The target is the pentacotripeptide-repeat region of a PRORP domain-containing protein from Selaginella moellendorffii: MPVPSLISWTTMLSAYATGGRAREALQLFSSMILHGLECKEVSFVTVLNACSHMGWVETGREYFLSMVSDHGIHPVPDHYTCLVDAFGRAGQLNRARDLLLSVPFMPDCAAWGALLGASIVYDDVQVGELAAEQLVELEPDQATTYVKLANVYAAGARLT

The starting binder is a 124-residue nanobody: QVQLVESGGGLVQAGGSLRLSCAASRRIGEFYTMAWFRQAPGKEREFVAKIITALEITTYGDSVKGRFTISRDNAEYLVYLQMDSLKPEDTAVYYCAASTRQTFGISESDFQYWGQGTQVTVSS

The two are predicted to dock like this:
């Protein structure tokens, strides 16, 4: 008879997700469900974070829906931040903007920072300006925000 | 002031199609959820479809699933209800609704803003 592994499912899930092994993280998550382990909001943050690193927007949306509909878990700001990052990495900046503007809580610097970072990659001046304005309101002394906004303008000019 | 205005209703033969529009006075993305409800004569208002706007996650009432599609406009001010394979039982006043709260329910009380309604009549 094989000896059971004592590996923590949550620790391994996090290790795969942060190690860029999103596919393995999702397979492990499915195994956790099959073994009857109770999924918690943290498990879904980890799964959504894995999706966000890969820009897997549709997969992330499906897990978000499953979290609410199948598991009865109320979304928290971290779940939304993961989806903002996923939209941003996939170049869907208007969807990321709309998500941040529609949530019933005040988005933090991490959320607006993800949007600003994506706007630099995709040369979206309008979205970048919005994100930078929000970051300045939250942390007016952060010089890096102004540098990132300047990079948005510089990238836009070079590509035209 | 939030205003929602429905349009696109009318008379259609059974088996036909209609597309309803809901025009909002703000960008659709400023609402967390938008929905369609309907009320047939002598009946209570019934959930038809909803969309979580930014995520485009859709939910349908059992009686319309597979026949109706809710979507949002790329121009950012319109939500649509595409109604295919219409039946006489679909005859009702259709209402557009919106919520700024994080809601996953399908009850009327989950929505704060309502349109005036548009009539859809399906003849046999």
């Amino acid at each position: 008879m094989p000896v059971p592994s004592l590996i923590s499912w949550t620790t391994m899930l996090s290790a795969y997700a942060t190690g860029g092994r999103a596919r393995e993280a999702l397979q492990l998550f499915s195994s956790m469900i099959l073994h009857g382990l109770e999924c918690k909001e943290v498990s879904f943050v980890t799964v959504l974070n894995a999706c966000s690193h890969m820009g897997w927007v549709e997969t992330g949306r499906e897990y978000f829906l499953s979290m609410v509909s199948d598991h009865g878990i109320h979304p928290v700001p971290d779940h939304y931040t993961c989806l903002v990052d996923a939209f941003g990495r996939a170049g869907q900046l208007n969807r990321a903007r709309d998500l941040l503007l529609s949530v019933p809580f005040m988005p933090d610097c991490a959320a607006w920072g993800a949007l600003l970072g994506a706007s630099i990659v995709y040369d979206d001046v309008q979205v970048g300006e919005l994100a930078a304005e929000q970051l300045v309101e939250l942390e007016p002394d952060q010089a890096t925000t102004y540098v990132k906004l300047a990079n948005v303008y510089a990238a836009g000019a070079r590509l035209t | 002031q939030v205003q929602l205005v429905e349009s696109g209703g009318g008379l259609v033969q059974a088996g036909g199609s209609l597309r309803l529009s809901c025009a909002a006075s703000r960008r659709i993305g400023e609402f967390y959820t938008m929905a369609w409800f309907r009320q047939a004569p002598g009946k209570e208002r019934e959930f038809v479809a909803k969309i979580i706007t930014a995520l485009e996650i859709t939910t349908y009432g059992d009686s319309v699933k597979g026949r109706f599609t809710i979507s949002r406009d790329n121009a950012e001010y319109l939500v649509y209800l595409q109604m295919d394979s219409l039946k006489p039982e679909d005859t009702a006043v259709y209402y557009c609704a919106a919520s700024t709260r994080q809601t996953f329910g399908i009850s009327e009380s989950d929505f704060q803003y309502w349109g005036q309604g548009t009539q859809v009549t399906v003849s046999s």

Residues are numbered sequentially along each chain, not by an antibody scheme. The site has a hydrophobic middle, including target F64, L65, V68 and L99, which the binder covers with CDR2 and with F104 of CDR3. Target R61, R95, R97 and D98 form a charged border, while target H74, P75, Y80 and P104 offer rings and hydrogen-bond partners. Every structure and every effect on binding described here is computed, not measured.

## Variant 1: positions 29 and 102

Changing the binder's G to A at position 29 and Q to W at position 102 is predicted to impair binding severely. Binder Q102 hydrogen-bonds to target H74 and Y80, whereas G29 only grazes the surface. The variant has no reliable bound pose. A bulky indole may not suit that polar spot, but either replacement could be responsible.

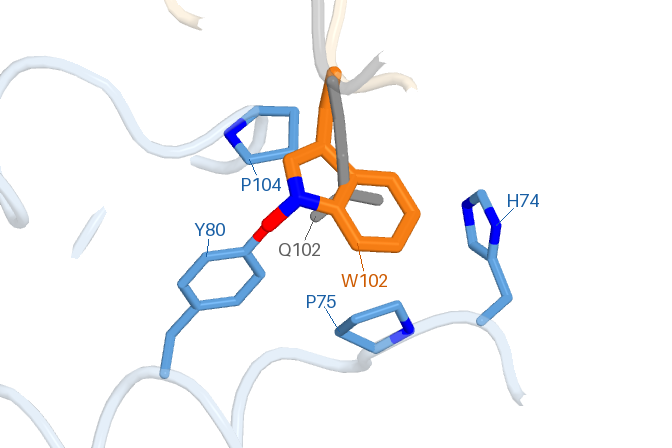
Q to W at position 102 beside target H74, P75, Y80 and P104, with the old side chain gray, the new one orange and the target's residues blue. In every panel, a dashed line is a polar contact in that particular model; a bond that most other predictions lack is treated as absent in the text.

## Variant 2: position 30

On its own, E to A at position 30 is predicted to be very harmful. Binder E30 merely brushes target S102, yet without it the nanobody cannot be placed with confidence. The contacts do not explain this result.

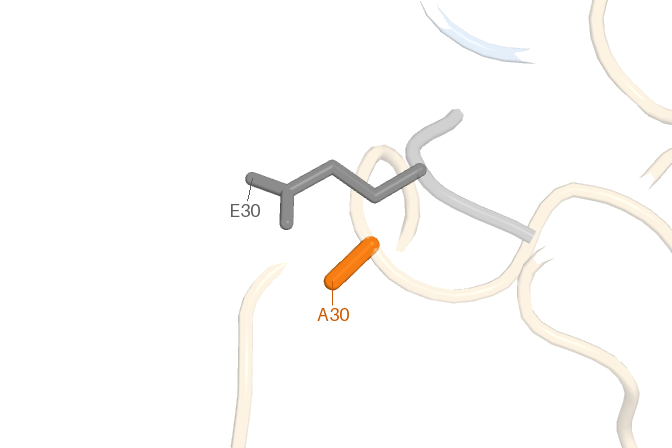
E to A at position 30, with no target residue near enough to draw.

## Variant 3: positions 54 and 56

With A to I at position 54 and E to T at position 56, the modelled interface deteriorates sharply. In the starting design, binder A54 sits against target D98 and L99, and binder E56 forms a salt bridge with target R95. No dependable pose remains. Isoleucine may crowd a tight space, and neutral threonine cannot supply the charge pair, but the two effects are not separated.

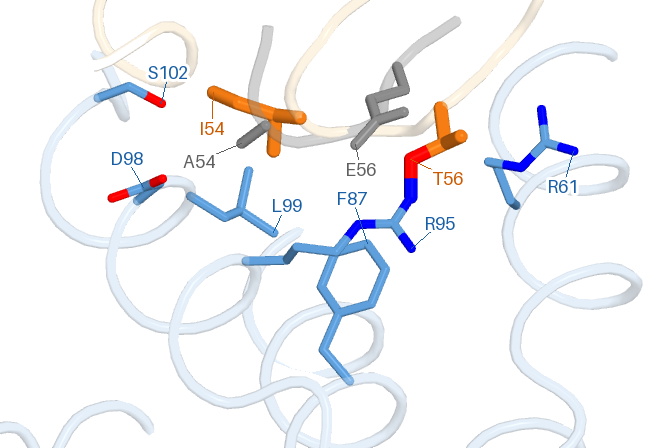
A to I at position 54 and E to T at position 56, near target R61, R95, D98 and L99.

## Variant 4: positions 29 and 55

G to H at position 29, together with L to Y at position 55, is predicted to impair binding greatly. Binder L55 nestles among target F64, L83, F87 and L99, and its backbone hydrogen-bonds to target R61 and R95. The variant finds no convincing placement, perhaps because tyrosine is too long and polar for this hollow, or because CDR1 needs its flexible glycine.

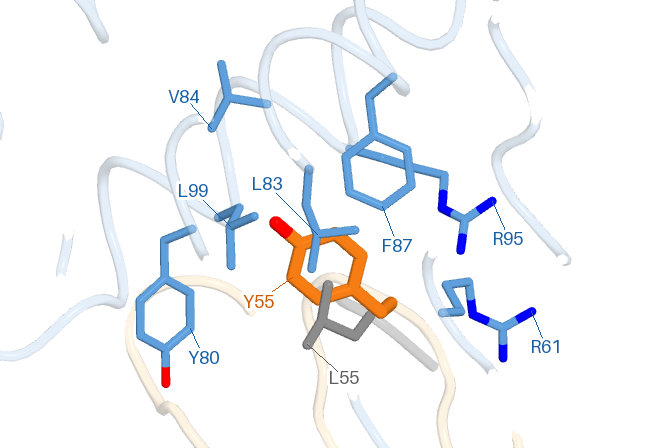
L to Y at position 55, laid onto the earlier design's pose, among target R61, L83, F87, R95 and L99.

## Variant 5: positions 31 and 32

The replacements F to L at position 31 and Y to L at position 32 are predicted to be highly harmful. Binder Y32 rests against target Y80 and S102 and hydrogen-bonds to Y80, while binder F31 hardly reaches the target. Leucine has neither a ring nor a hydroxyl, which may be why the pose becomes uncertain.

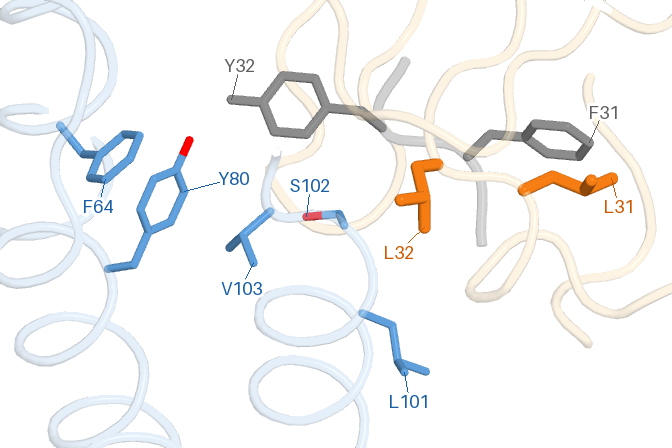
F to L at position 31 and Y to L at position 32, near target F64, Y80 and S102.

## Variant 6: positions 27 and 30

After R to K at position 27 and E to D at position 30, the modelled interface deteriorates badly, leaving no trustworthy pose. Binder R27 lies near the like-charged target R97, and binder E30 makes only marginal contact. Both charges are preserved, so side-chain shape may matter to the loop, though the contacts offer no clear explanation.

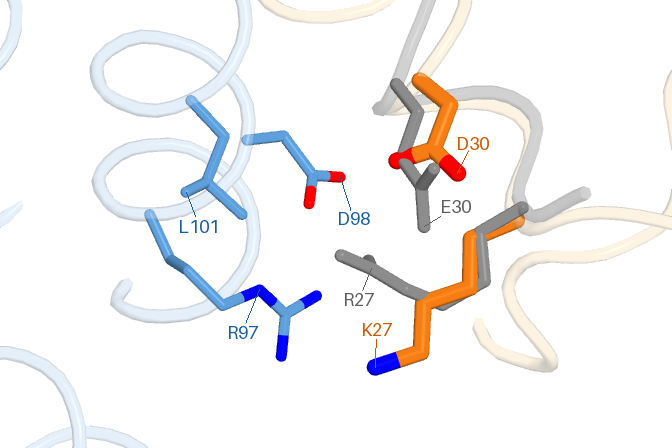
R to K at position 27 and E to D at position 30, near target R97, D98 and L101.

## Variant 7: positions 32 and 55

Pairing Y to V at position 32 with L to I at position 55 is predicted to impair binding heavily. The complex cannot be modelled with confidence. Valine cannot make binder Y32's hydrogen bond to target Y80, and isoleucine, branching nearer the backbone, may fit less well than leucine between target F64 and L99. The starting design is still the running best.

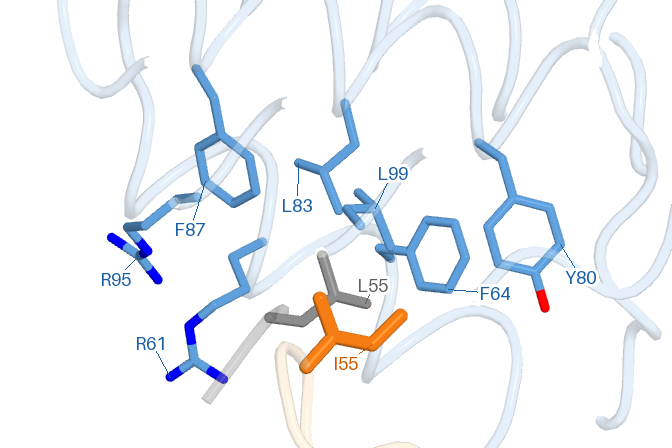
L to I at position 55, surrounded by target F64, L83, F87 and L99.

## Variant 8: positions 102 and 103

Changing Q to E at position 102 and T to S at position 103 is predicted to improve binding. Binder E102 keeps the hydrogen bonds to target H74 and Y80, although its packing narrows to target P104. A carboxylate may accept those bonds more strongly than an amide does. Binder position 103 has no lasting target contact before or after, though an indirect contribution is possible. Both replacements enter the running best.

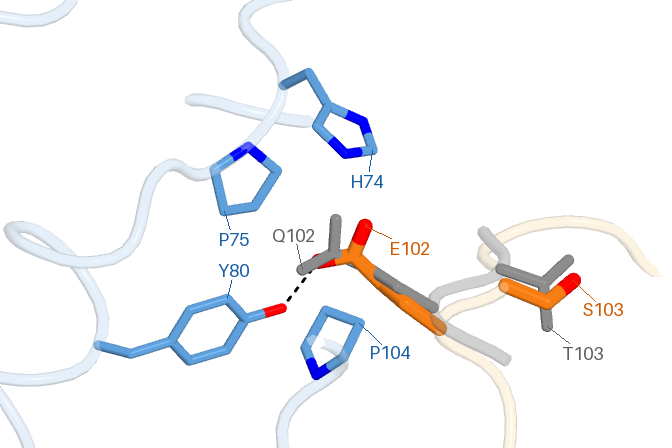
Q to E at position 102 and T to S at position 103, beside target H74, P75, Y80 and P104.

## Variant 9: position 32

Y to W at position 32 is predicted to be helpful. The binder gives up tyrosine's hydrogen bond to target Y80 but still lies against that ring, and now reaches target L99 in place of S102. Binder L55 also loses contact with target L83. The broader indole plausibly covers enough hydrophobic surface to repay these losses. W32 is carried forward.

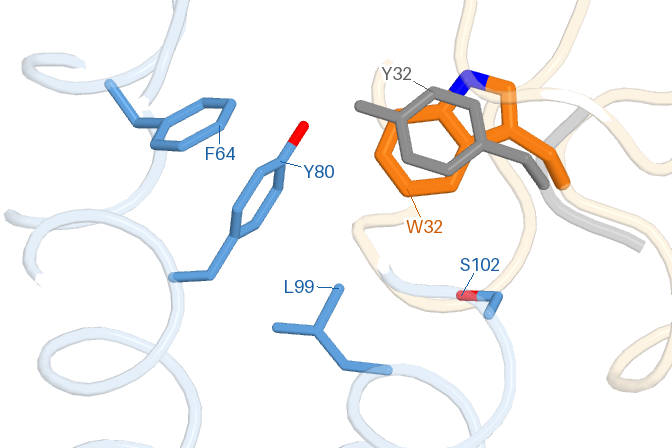
Y to W at position 32, with target F64, Y80, L99 and S102.

## Variant 10: positions 28 and 57

With I to T at position 28 and I to W at position 57, the modelled interface improves. In the running best, binder I57 touches target R61 and L65, whereas W57 stretches along the target helix over L65, V68 and S69. Nearby packing shifts: binder F104 trades target F64 for H74, and binder L55 leaves target F87. Neither residue at position 28 holds a target contact, so the tryptophan is the likelier cause, though it is not tested alone. Both replacements are kept.

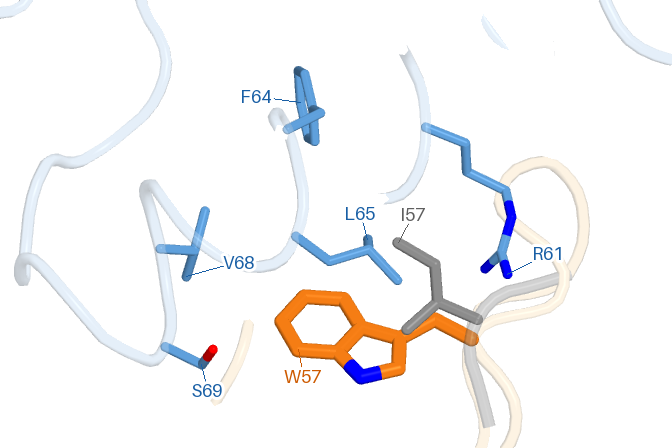
I to W at position 57, along target R61, L65, V68 and S69.

## Variant 11: positions 27 and 54

R to H at position 27 plus A to S at position 54 is predicted to be very harmful. By now binder R27 has a salt bridge to target D98, and histidine makes no stable contact in its place. Binder S54 still touches target L99 but loses alanine's packing against D98 and its backbone hydrogen bond to R95. Backbone bonds from binder L55 to target R95 and from binder E56 to target R61 also vanish, suggesting that CDR2 loosens as a whole.

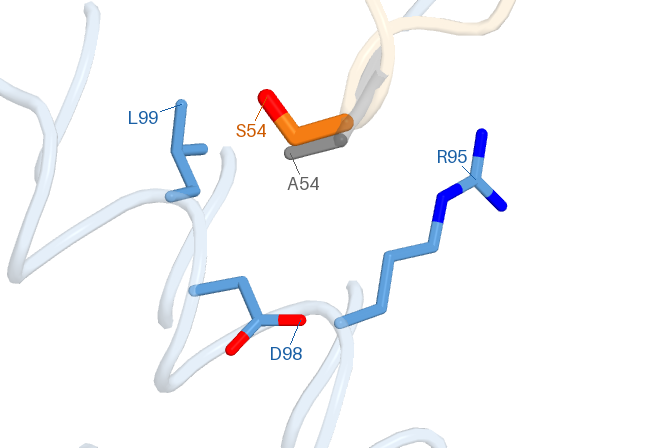
A to S at position 54, next to target R95, D98 and L99.

## Variant 12: position 102

Reverting E to Q at position 102 is predicted to impair binding substantially. The glutamine retains packing against target P104 but neither hydrogen bond to target H74 or Y80, and CDR2 loses some of its hold on target R95. This single replacement isolates the value of glutamate in the running best. Glutamine does make both bonds in the starting design, so the charge probably makes them more robust.

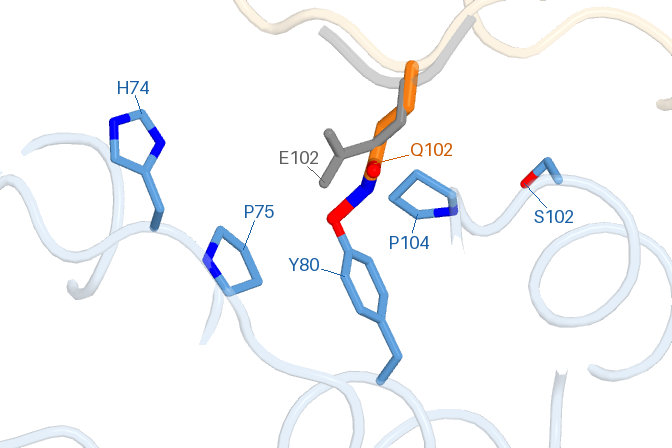
E to Q at position 102, facing target H74, Y80 and P104.

## Variant 13: positions 27 and 55

Under R to H at position 27 and L to T at position 55, the modelled interface deteriorates drastically, and no credible pose emerges. Small, polar threonine is probably a poor substitute for leucine against target F64, L65 and L99. Removing the arginine that pairs with target D98 could matter too.

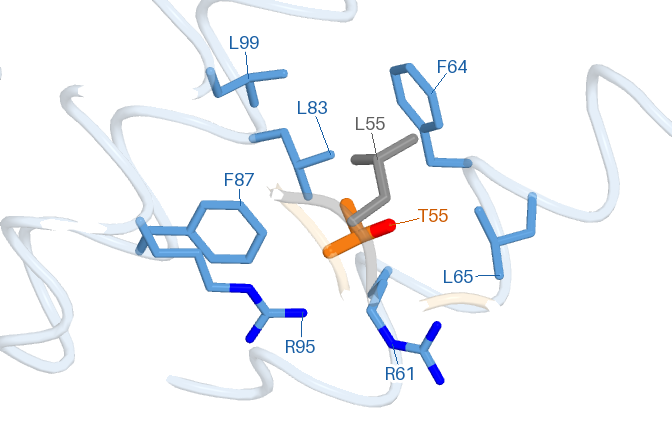
L to T at position 55, overlaid on the earlier design's pose, with target R61, F64, L65, R95 and L99.

## Variant 14: positions 32 and 102

Combining W to M at position 32 with E to Q at position 102 is predicted to be strongly harmful. Binder M32 touches target S102 instead of Y80 and L99, and binder Q102 hydrogen-bonds to target Y80 but not H74. Since the glutamine is already damaging alone, methionine's share is unclear.

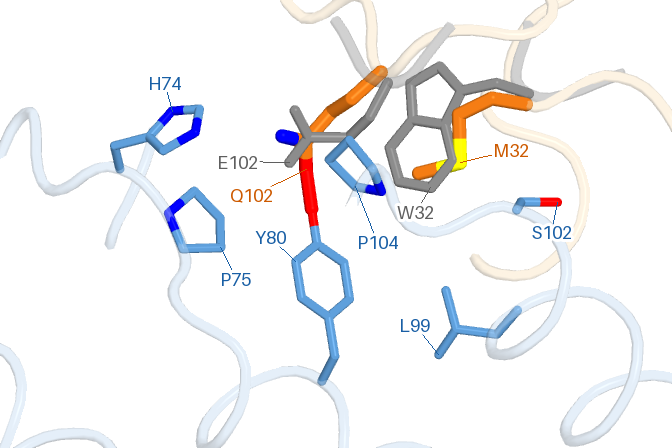
W to M at position 32 and E to Q at position 102, near target H74, Y80, L99 and S102.

## Variant 15: positions 55 and 102

L to V at position 55 and E to N at position 102 are together predicted to impair binding severely. The shorter binder V55 no longer reaches target F64 and drops its backbone bond to target R95. Binder N102 hydrogen-bonds to target Y80 and the backbone of target S102, but misses H74. Lost reach at either position, or the lost charge, may account for the result.

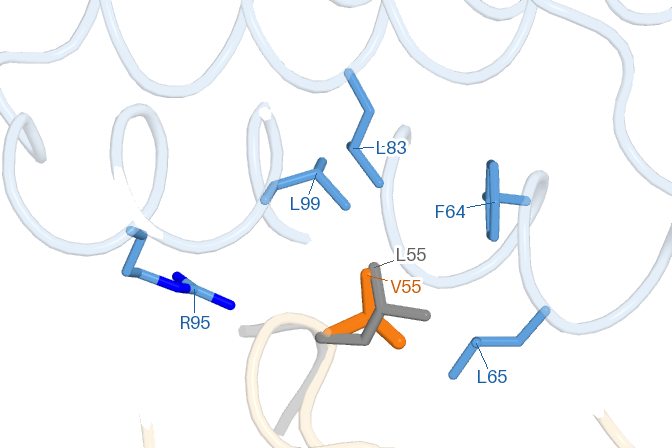
L to V at position 55, among target F64, L65, R95 and L99.

## Variant 16: positions 57 and 101

Changing W to I at position 57 and R to S at position 101 is predicted to be harmful. Binder I57 touches only target L65, giving up V68 and S69, while binder position 101 has no persistent contact either way. Binder L55 regains target F87 and binder F104 regains target F64, apparently without making up the difference. This again points to tryptophan at 57, although a second replacement again clouds the comparison.

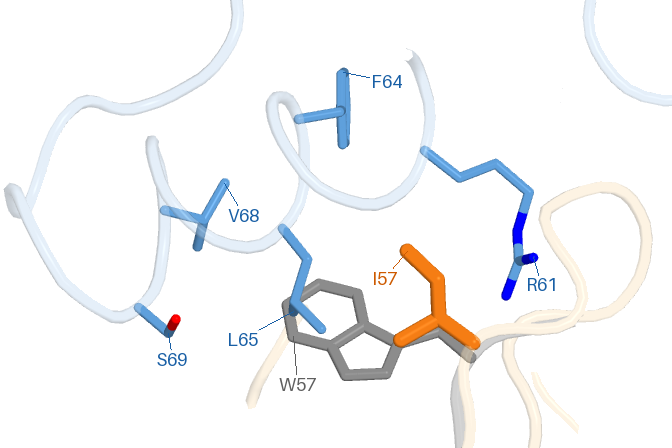
W to I at position 57, beside target L65, V68 and S69.

## What this target wants

The overall best is variant 10, which is predicted to bind far better than the starting design: QVQLVESGGGLVQAGGSLRLSCAASRRTGEFWTMAWFRQAPGKEREFVAKIITALEWTTYGDSVKGRFTISRDNAEYLVYLQMDSLKPEDTAVYYCAASTRESFGISESDFQYWGQGTQVTVSS

It carries I to T at position 28, Y to W at position 32, I to W at position 57, Q to E at position 102 and T to S at position 103.

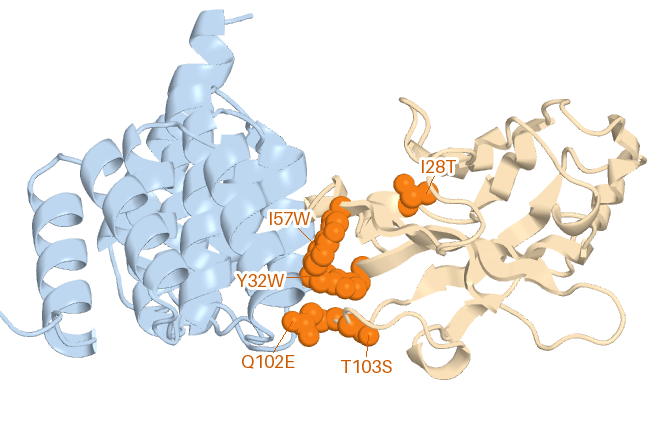
The whole final complex, with the target pale blue, the binder pale orange and the side chains that differ from the start as orange spheres.

The predictions favor broad aromatic side chains over the target's hydrophobic surface: tryptophan at binder position 32 against target Y80 and L99, and probably another at 57 along target L65, V68 and S69. Binder F104, which is never varied, covers target V68, H74 and P75. At binder position 102, they favor glutamate, which hydrogen-bonds to both target H74 and Y80.

In CDR2, the favored pattern is a small A54, a hydrophobic L55 and an acidic E56 paired with target R95, with the loop's backbone bonded to target R61 and R95. These positions change only alongside others, so their individual requirements are less certain.

The predictions argue against neutralizing binder E102, reshaping that CDR2 stretch or shrinking the tryptophans. They also favor leaving binder R27 and E30 in place. E30 in particular shows that a residue with almost no target contact is not necessarily free to change.